# Shaping a minibinder against an oxygenase ferredoxin

Target, the ferredoxin subunit of a non-heme iron oxygenase from Gammaproteobacteria: MTSKTPGKKPAEPLGEFTRFCPLADVPAGTRKALKMGDSWVLVINANDRLFAVAGLCSHQAKPLLNGRVRNCRITCPVHGARFDLATGEALDLPATKPIATYDLRVVDGWIEVCL

Starting design, a 94-residue minibinder: RRTAREAIEAIDELERLLEEAKEDGDKPFKIRLDELDDDDDGDTLTMTVKDLRELIDHFKDYFERKRGGKEDDDDDDLEFLLAFIKEILKALRQ

A model of the two together, with the target as the first chain:
């Protein structure tokens, strides 16, 4: 037995959070996009709820950045499919593949995102 | 004759304007989205000049892959992308 029991730590460490931008830079009704590594990350402030999602639509990597946001859902401008901002789930056929979502937190006035 | 040609021309103009503004890659740039949407209040997308350059390189890569041929993409895909590029151009010219 190996013997040490690695233990039941508190919830596994999340991936590493990286500073995205100050919270003040994304007031309600706005969004900000950054390329973080190889990923486009779109942070959206919808009615004082913050979401972090892929900035490119899963279909052919077309931009999601300018998609309409309503009711915490974003519409892919190319095909009109809606995605749930909290889960990334596709809500309208023909889209079935979800968009990526990222864990987000606010620490010391900064939005941080875990890719 | 094609939306793809217009998109390439718009990308070339974006590149020219960004070269003129290249002094501060961290400078924030605001793109107003409300003019695309009758039923929404409006929304503002912010990107730095550095990230905007990355986005334009992505568009160029997209069009390079499609340019050699009669891709199967709909003209609607290209028209939407062109509309987004024009929003970016409008913001850069302000």
């Amino acid at each position: 037995m190996t013997s040490k029991t690695p233990g039941k730590k508190p919830a596994e460490p999340l991936g590493e959070f990286t500073r995205f931008c100050p919270l003040a830079d994304v007031p309600a009704g706005t969004r900000k996009a950054l390329k973080m590594g190889d990923s486009w990350v779109l942070v959206i402030n919808a009615n004082d709820r913050l979401f972090a999602v892929a900035g490119l639509c899963s279909h052919q990597a077309k931009p999601l950045l300018n998609g309409r946001v309503r009711n915490c859902r974003i519409t892919c401008p190319v095909h009109g499919a809606r995605f749930d901002l909290a889960t990334g789930e596709a809500l309208d056929l023909p889209a079935t593949k979800p968009i990526a979502t990222y864990d987000l937190r606010v620490v010391d006035g900064w939005i941080e995102v875990c890719l | 004759r094609r939306t793809a040609r217009e998109a390439i021309e718009a990308i070339d103009e974006l590149e020219r304007l960004l070269e003129e503004a290249k002094e501060d890659g961290d400078k924030p740039f605001k793109i107003r989205l409300d003019e695309l949407d009758d039923d929404d209040d409006g929304d503002t997308l912010t990107m730095t000049v550095k990230d905007l350059r990355e986005l334009i390189d992505h568009f160029k890569d997209y069009f390079e892959r499609k340019r050699g041929g009669k891709e199967d993409d709909d003209d609607d895909d290209l028209e939407f992308l062109l509309a987004f590029i024009k929003e970016i151009l409008k913001a850069l010219r302000q």

The site includes a target strand around R31–A33, the aromatic W40, a loop carrying K62, P63, L65 and N66, and the basic R68 and R70. The binder meets it with strand 2, helices 2 and 3, and an acidic loop. All structures and binding effects here are computational judgments about modelled interfaces, not measurements.

Edits always refer to the binder. Each variant is built on and compared with the working design, the best so far, which is initially the starting design.

## The helix faces and the paired strand

Binder H58 touches target L56 and A61, hydrogen bonding to the latter's backbone, while F84 lies against target P63, L65 and N66. What do H58M and F84L do together?

Predicted binding is weaker. Methionine keeps only target L56, and leucine only N66. Losing the hydrogen bond and the broad aromatic surface probably costs more than these flexible side chains return.

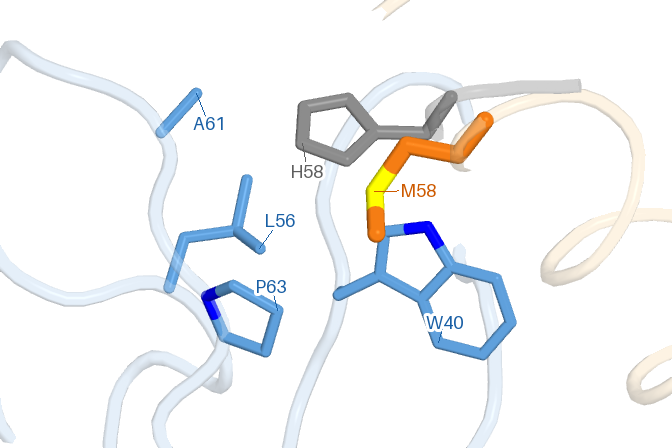
H58M near target W40, L56, A61 and P63, with the old side chain gray, the new one orange and target residues blue. In every panel, a dashed line is a polar contact in that particular model; some don't hold up in repeat predictions, and the text doesn't count them.

Binder T44 and T46 pair backbones with target R31; T46 also bonds to A33 and touches K32. D37 has no lasting contact. How does a variant with D37G, T44R and T46I fare?

It is a predicted loss. Isoleucine reaches target T30 but gives up A33 and K32, and binder E54 loses its salt bridge to target K35. Weaker anchoring may contribute, though no edit is isolated.

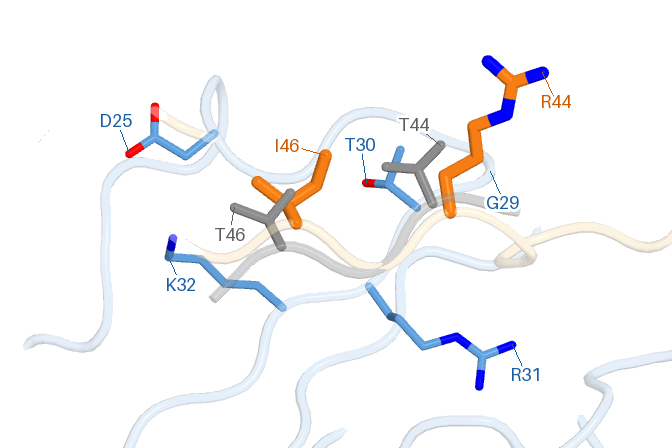
T46I and T44R beside target T30, R31 and K32.

Binder D73 hydrogen bonds to target Q60, and D77 forms a salt bridge with target K62. What follows from D73E and D77N, combined with T46D in the paired strand?

The set is computed to be highly unfavorable, and no reliable binding arrangement emerges. Aspartate favors strands much less than threonine does, so T46D is a plausible cause, but the other edits cannot be excluded.

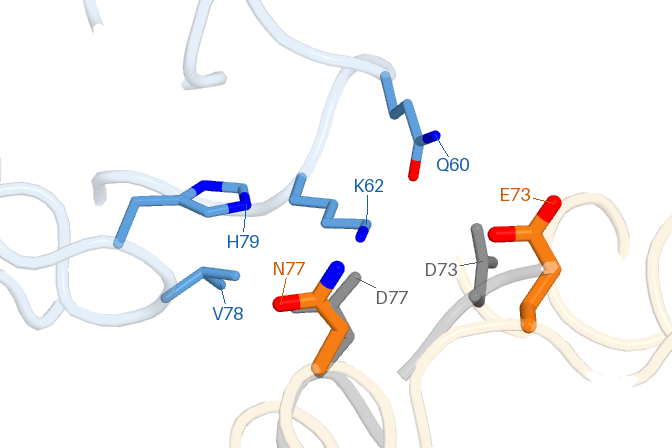
D77N and D73E near target Q60, K62 and V78, with the variant laid onto the earlier design's pose.

Binder L45 rests against target R31 and K32, next to the backbone bond from T44. I11 makes no regular contact. What happens with I11L, T44R and L45E?

Predicted binding is far weaker, with no trustworthy placement of the binder. Glutamate might seem suited to basic neighbors, but leucine probably packs on their hydrocarbon stems, where a charge would be costly to bury.

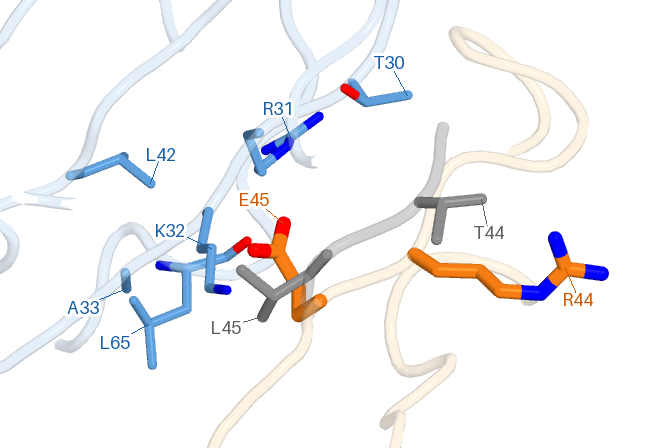
L45E and T44R near target R31, K32, A33 and L65.

Binder L81 touches target P63. What if L81Y accompanies T44D and L45D, at the strand positions that meet target R31 and K32?

A large loss is predicted, and the model again cannot dock the binder convincingly. Both variants with an acid at 45 fare badly, suggesting a need for nonpolar packing there, although tyrosine could also crowd the helix face.

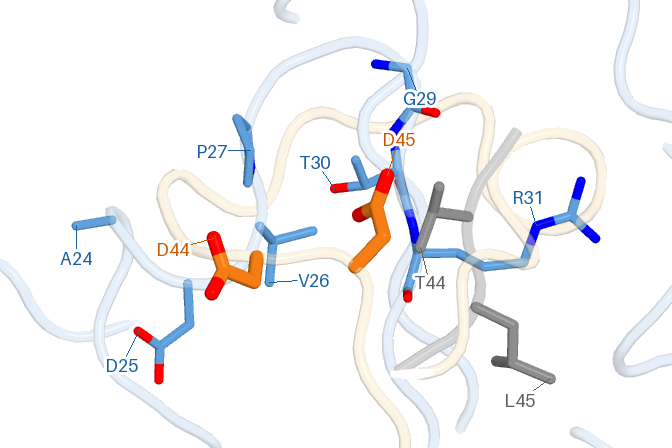
L45D and T44D near target G29, T30 and R31, with the variant laid onto the earlier design's pose.

Binder E54 touches target K35 and W40 and pairs its charge with K35, while T46 lies along target R31–A33. How do T46M and E54M compare with the working design?

They are predicted to be harmful. M54 keeps the packing without the salt bridge, and M46 trades target K32 and A33 for T30. The binder shifts, and its D40 loses salt bridges to target R68 and R70. These missing charge pairs may explain the decline.

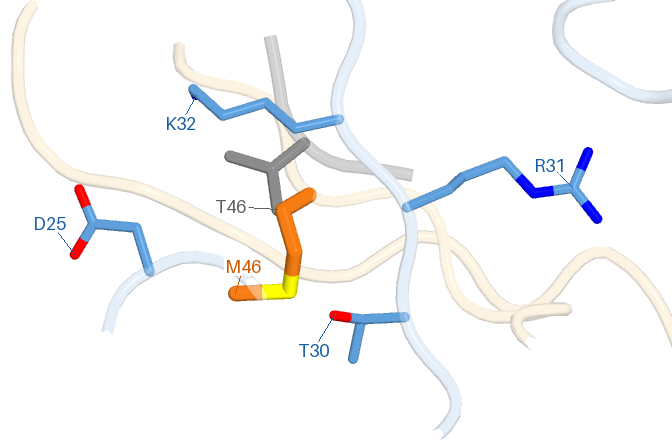
T46M beside target T30, R31 and K32.

Binder F80 contacts target N66, P77 and V78, T46 sits in the paired strand, and A7 has no regular partner. What is the effect of A7T, T46I and F80A?

Predicted binding is stronger, and this becomes the working design. I46 touches target T30, and A80 keeps only V78. Binder D37 now pairs with target R70, T44 with the G29 backbone, and Y62 touches target P63, although some helix 2 contacts disappear. Since T46I also appears in a losing variant, room freed by F80A may help the binder settle, but credit remains shared.

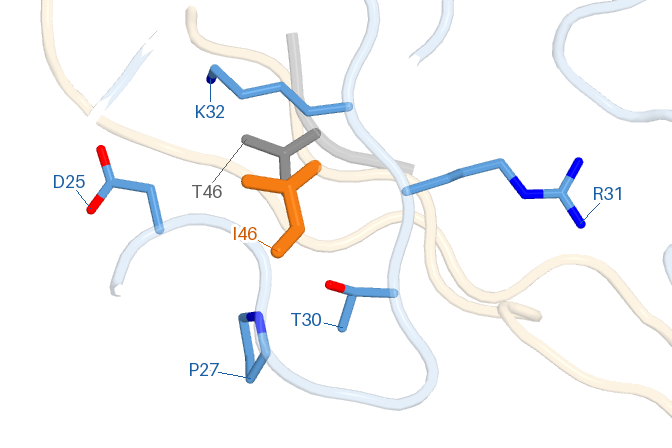
T46I near target P27, T30, R31 and K32.

## The helical patch and the acidic loop

Binder H58 now touches only target L56, and R1 has no lasting contact. What do R1S and H58V bring?

They bring a predicted gain and are carried forward. V58 packs against target W40, and binder R65 gains a hydrogen bond to the target's Q60 backbone. A compact side chain may fit well beside the tryptophan, particularly as histidine has already lost its hydrogen bond.

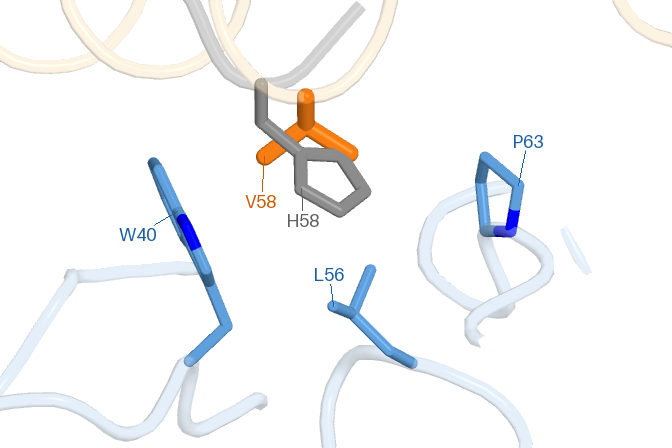
H58V among target W40, L56 and P63.

Binder D40 forms a salt bridge with target R70, and F84 touches target L65 and N66. How are the conservative edits D40E and F84L received?

The pair is computed to be unfavorable. Leucine keeps both partners, but E40 exchanges its salt bridge for a backbone bond to target N47. Binder D37 also loses R70, and binder R65 and K66 release target Q60. Side-chain length may matter in this loop, or the smaller leucine may pack less well.

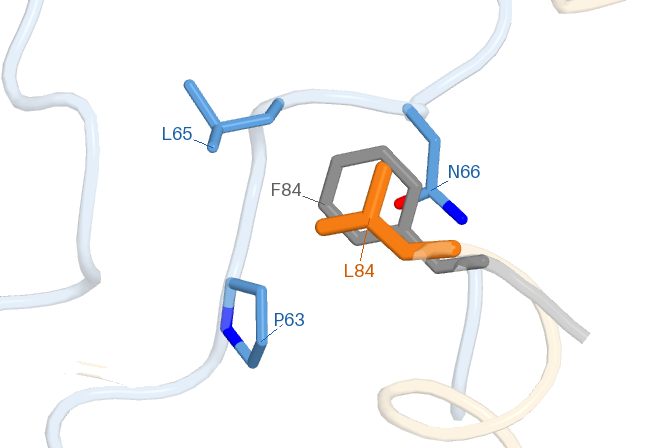
F84L against target P63, L65 and N66.

Binder I46 touches target T30 and bonds to R31, T48 grazes target K32, and F84 covers target L65 and N66. What comes of shrinking them with I46A, T48S and F84V?

A large predicted loss results. A46 keeps only the backbone bond, S48 loses contact, and binder M47 and E54 leave target W40. Valine retains its partners, but the combined loss of bulk probably loosens the fit.

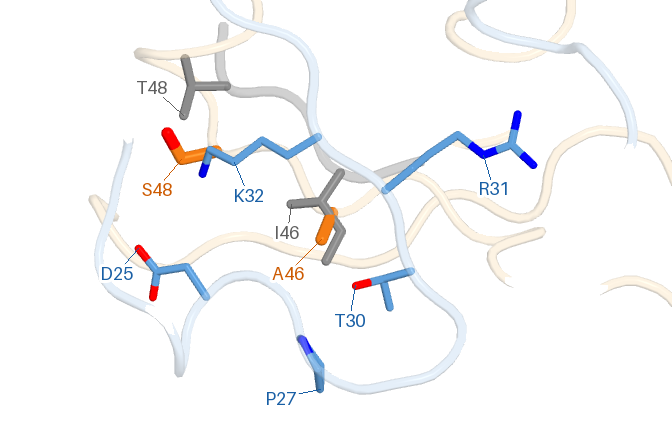
I46A and T48S near target T30, R31 and K32.

Binder Y62 lies against target K62 and P63, F84 touches target L65 and N66, and E71 has no regular partner. How do Y62R, E71V and F84M perform?

Predicted binding weakens. M84 adds target P63, but R62 trades it for A61, and the hydrogen bonds to target Q60 vanish. Arginine beside the target's K62 may introduce repulsion.

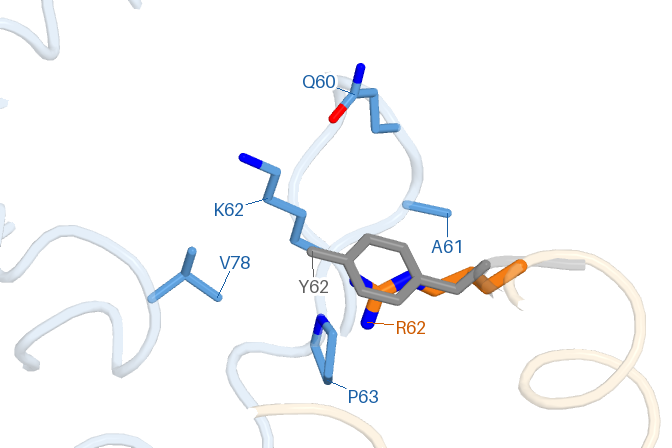
Y62R near target A61, K62 and P63.

Binder V58 touches target W40, Y62 touches target K62 and P63, and D41 makes no lasting contact. What do D41E, V58E and Y62F change?

They are predicted to be harmless but no improvement, so the working design stays. E41 bonds to the target's N71 backbone, E58 adds a salt bridge to K35 and a hydrogen bond to W40, and F62 keeps tyrosine's partners. The cost of stripping water from the new polar groups may cancel their benefit.

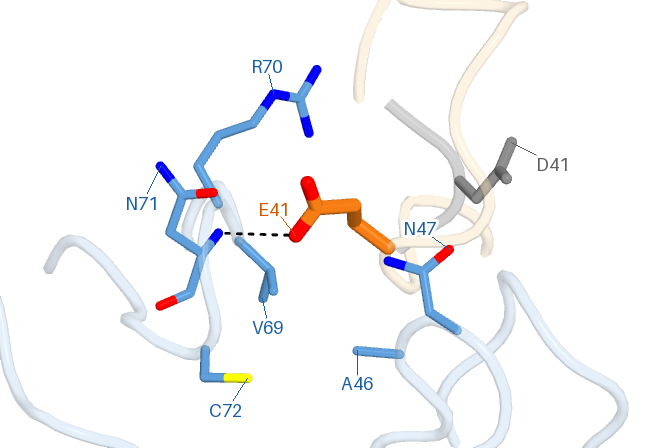
D41E near target N47, R70 and N71, with the old binder laid onto the new pose.

Binder Y62 and F84 flank the target loop running from K62 to N66. What happens with Y62D and F84Y?

The variant is predicted to be very harmful. D62 finds no stable partner despite the nearby target lysine, and the target Q60 bonds and binder M47's contact with target A33 disappear. Y84 keeps phenylalanine's partners. An unpaired charge or a poorly accommodated hydroxyl could be responsible.

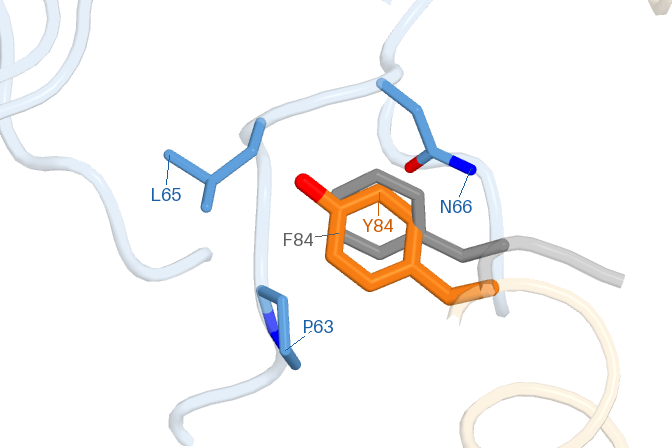
F84Y beside target P63, L65 and N66.

## The strand edge and the helix flanks

Binder D34 brushes target N66 and R68, T44 pairs with the R31 backbone, and F84 touches target L65 and N66. Where do D34G, T44R and F84L lead?

They lead to a predicted loss. G34 loses its slight contacts, while R44 adds target G29 and T30 and L84 keeps its partners. The contacts explain little, but every variant replacing F84 fares worse, pointing toward a preference for phenylalanine.

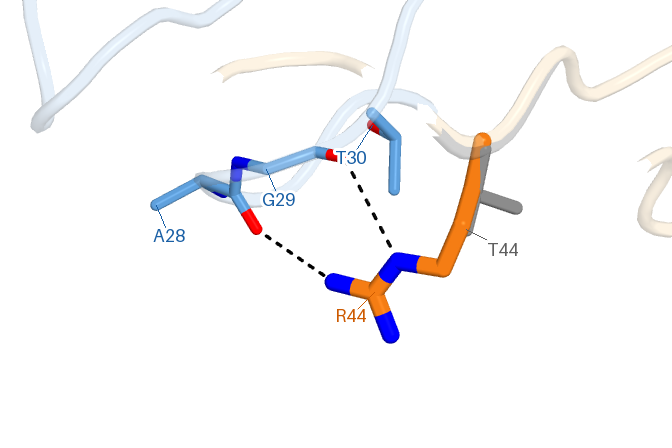
T44R beside target A28, G29 and T30.

Binder L55 packs against target W40 and L65, while D77 pairs with target K62 and touches V78. What is the result of L55V and D77N?

The combination is computed to be unfavorable. V55 keeps both partners, while N77 loses the salt bridge and only grazes target Q60 and V78. Binder Y62 also leaves target P63. Valine, shorter and less suited to helices, may support this patch less well.

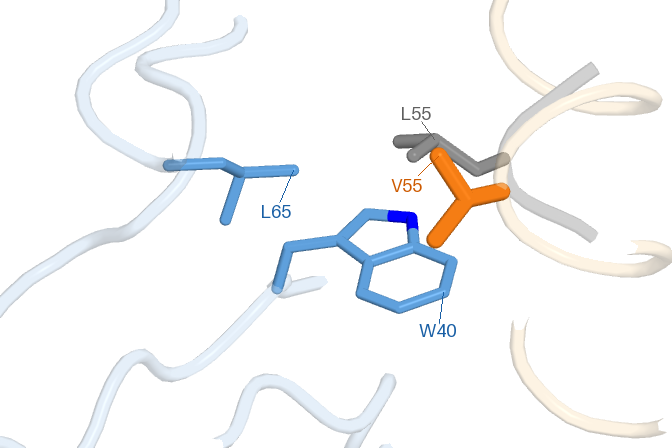
L55V near target W40 and L65.

Binder Y62 touches target K62 and P63, whereas its neighbor F63 has no regular target contact. How does a variant with Y62A and F63M fare?

It is predicted to be helpful and becomes the working design. Neither new residue holds a target contact, yet binder I46 gains a backbone bond to target A33, and D51 regains target W40 and the K35 backbone. Less bulk on helix 2 may let the strand seat better, though the edits are not separated.

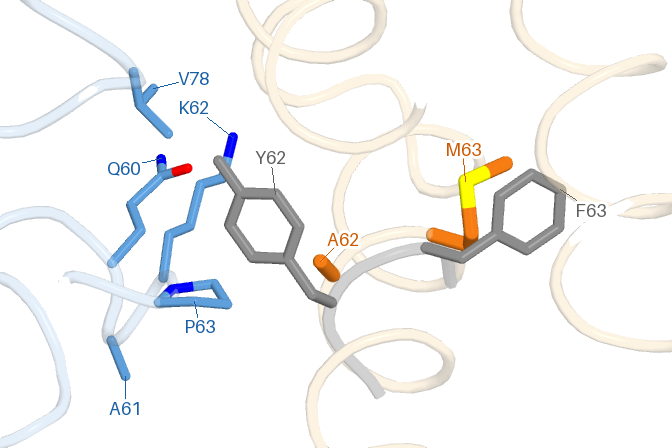
Y62A and F63M near target Q60, K62 and P63.

Binder D77 still pairs with target K62 and touches V78, and P28 has no lasting partner. What do P28S and D77N do?

Predicted binding is essentially unchanged, and the edits are not kept. S28 brushes target K32, and N77 retains V78 without the salt bridge. That charge pair seems dispensable here, which makes L55V the likelier cause of the loss when it accompanies D77N.

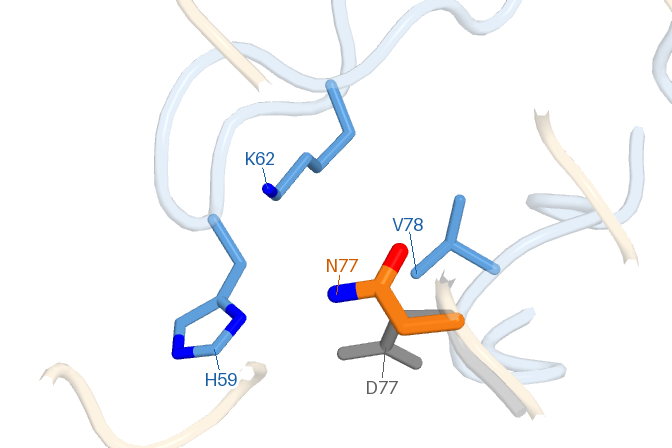
D77N near target H59, K62 and V78.

Binder T44 bonds to the backbone of target R31, and D76 has no regular contact. What follows from T44R and D76A?

The pair is computed to be neutral, leaving the working design in place. R44 preserves the backbone bond, and A76 gains no partner. Position 44 seems to contribute mainly through its main chain, so T44R probably does not drive the earlier losses.

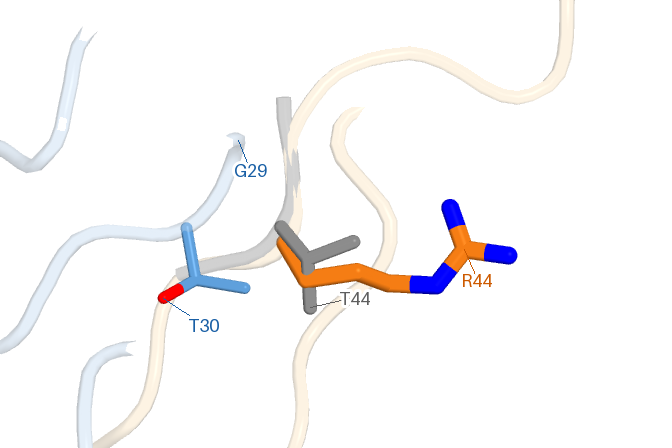
T44R beside target G29 and T30.

## The whole interface

The best design carries R1S, A7T, T46I, H58V, Y62A, F63M and F80A. Its interface is modelled with confidence, and its predicted binding is far stronger than the starting design's.

Final sequence: SRTARETIEAIDELERLLEEAKEDGDKPFKIRLDELDDDDDGDTLIMTVKDLRELIDVFKDAMERKRGGKEDDDDDDLEALLAFIKEILKALRQ

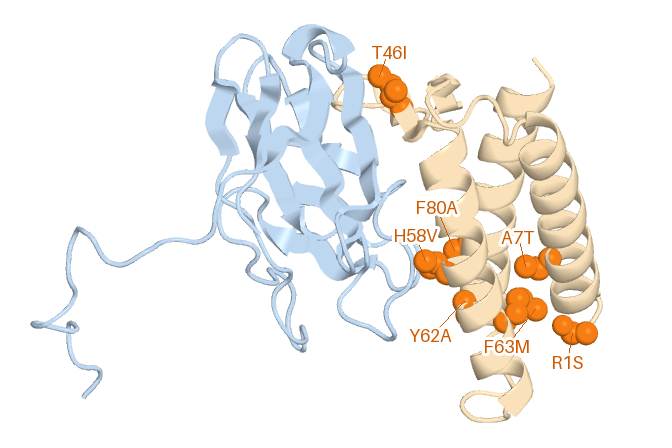
The whole final complex, with the target pale blue, the binder pale orange and side chains that differ from the start as orange spheres.

The predictions favor a binder strand paired with target G29–A33, with leucine at binder position 45 and a branched nonpolar residue such as isoleucine at 46. Position 44 tolerates threonine or arginine, but variants with acids anywhere in 44–46 fare very poorly.

They also favor nonpolar cover over target W40, P63 and L65, supplied by binder M47, L55, V58, F59, L81 and especially F84, although 58 also accepts glutamate. Around this patch, binder acids meet the target's basic side chains: D37 and D40 at R68 and R70, and E54 at K35. The pairing of binder D77 with target K62 appears optional.

Alanine suits binder positions 62 and 80 alongside the accompanying edits. The predictions advise against charge at 62, shortening L55 and replacing F84, with the caution that all these lessons come from edits made in combination.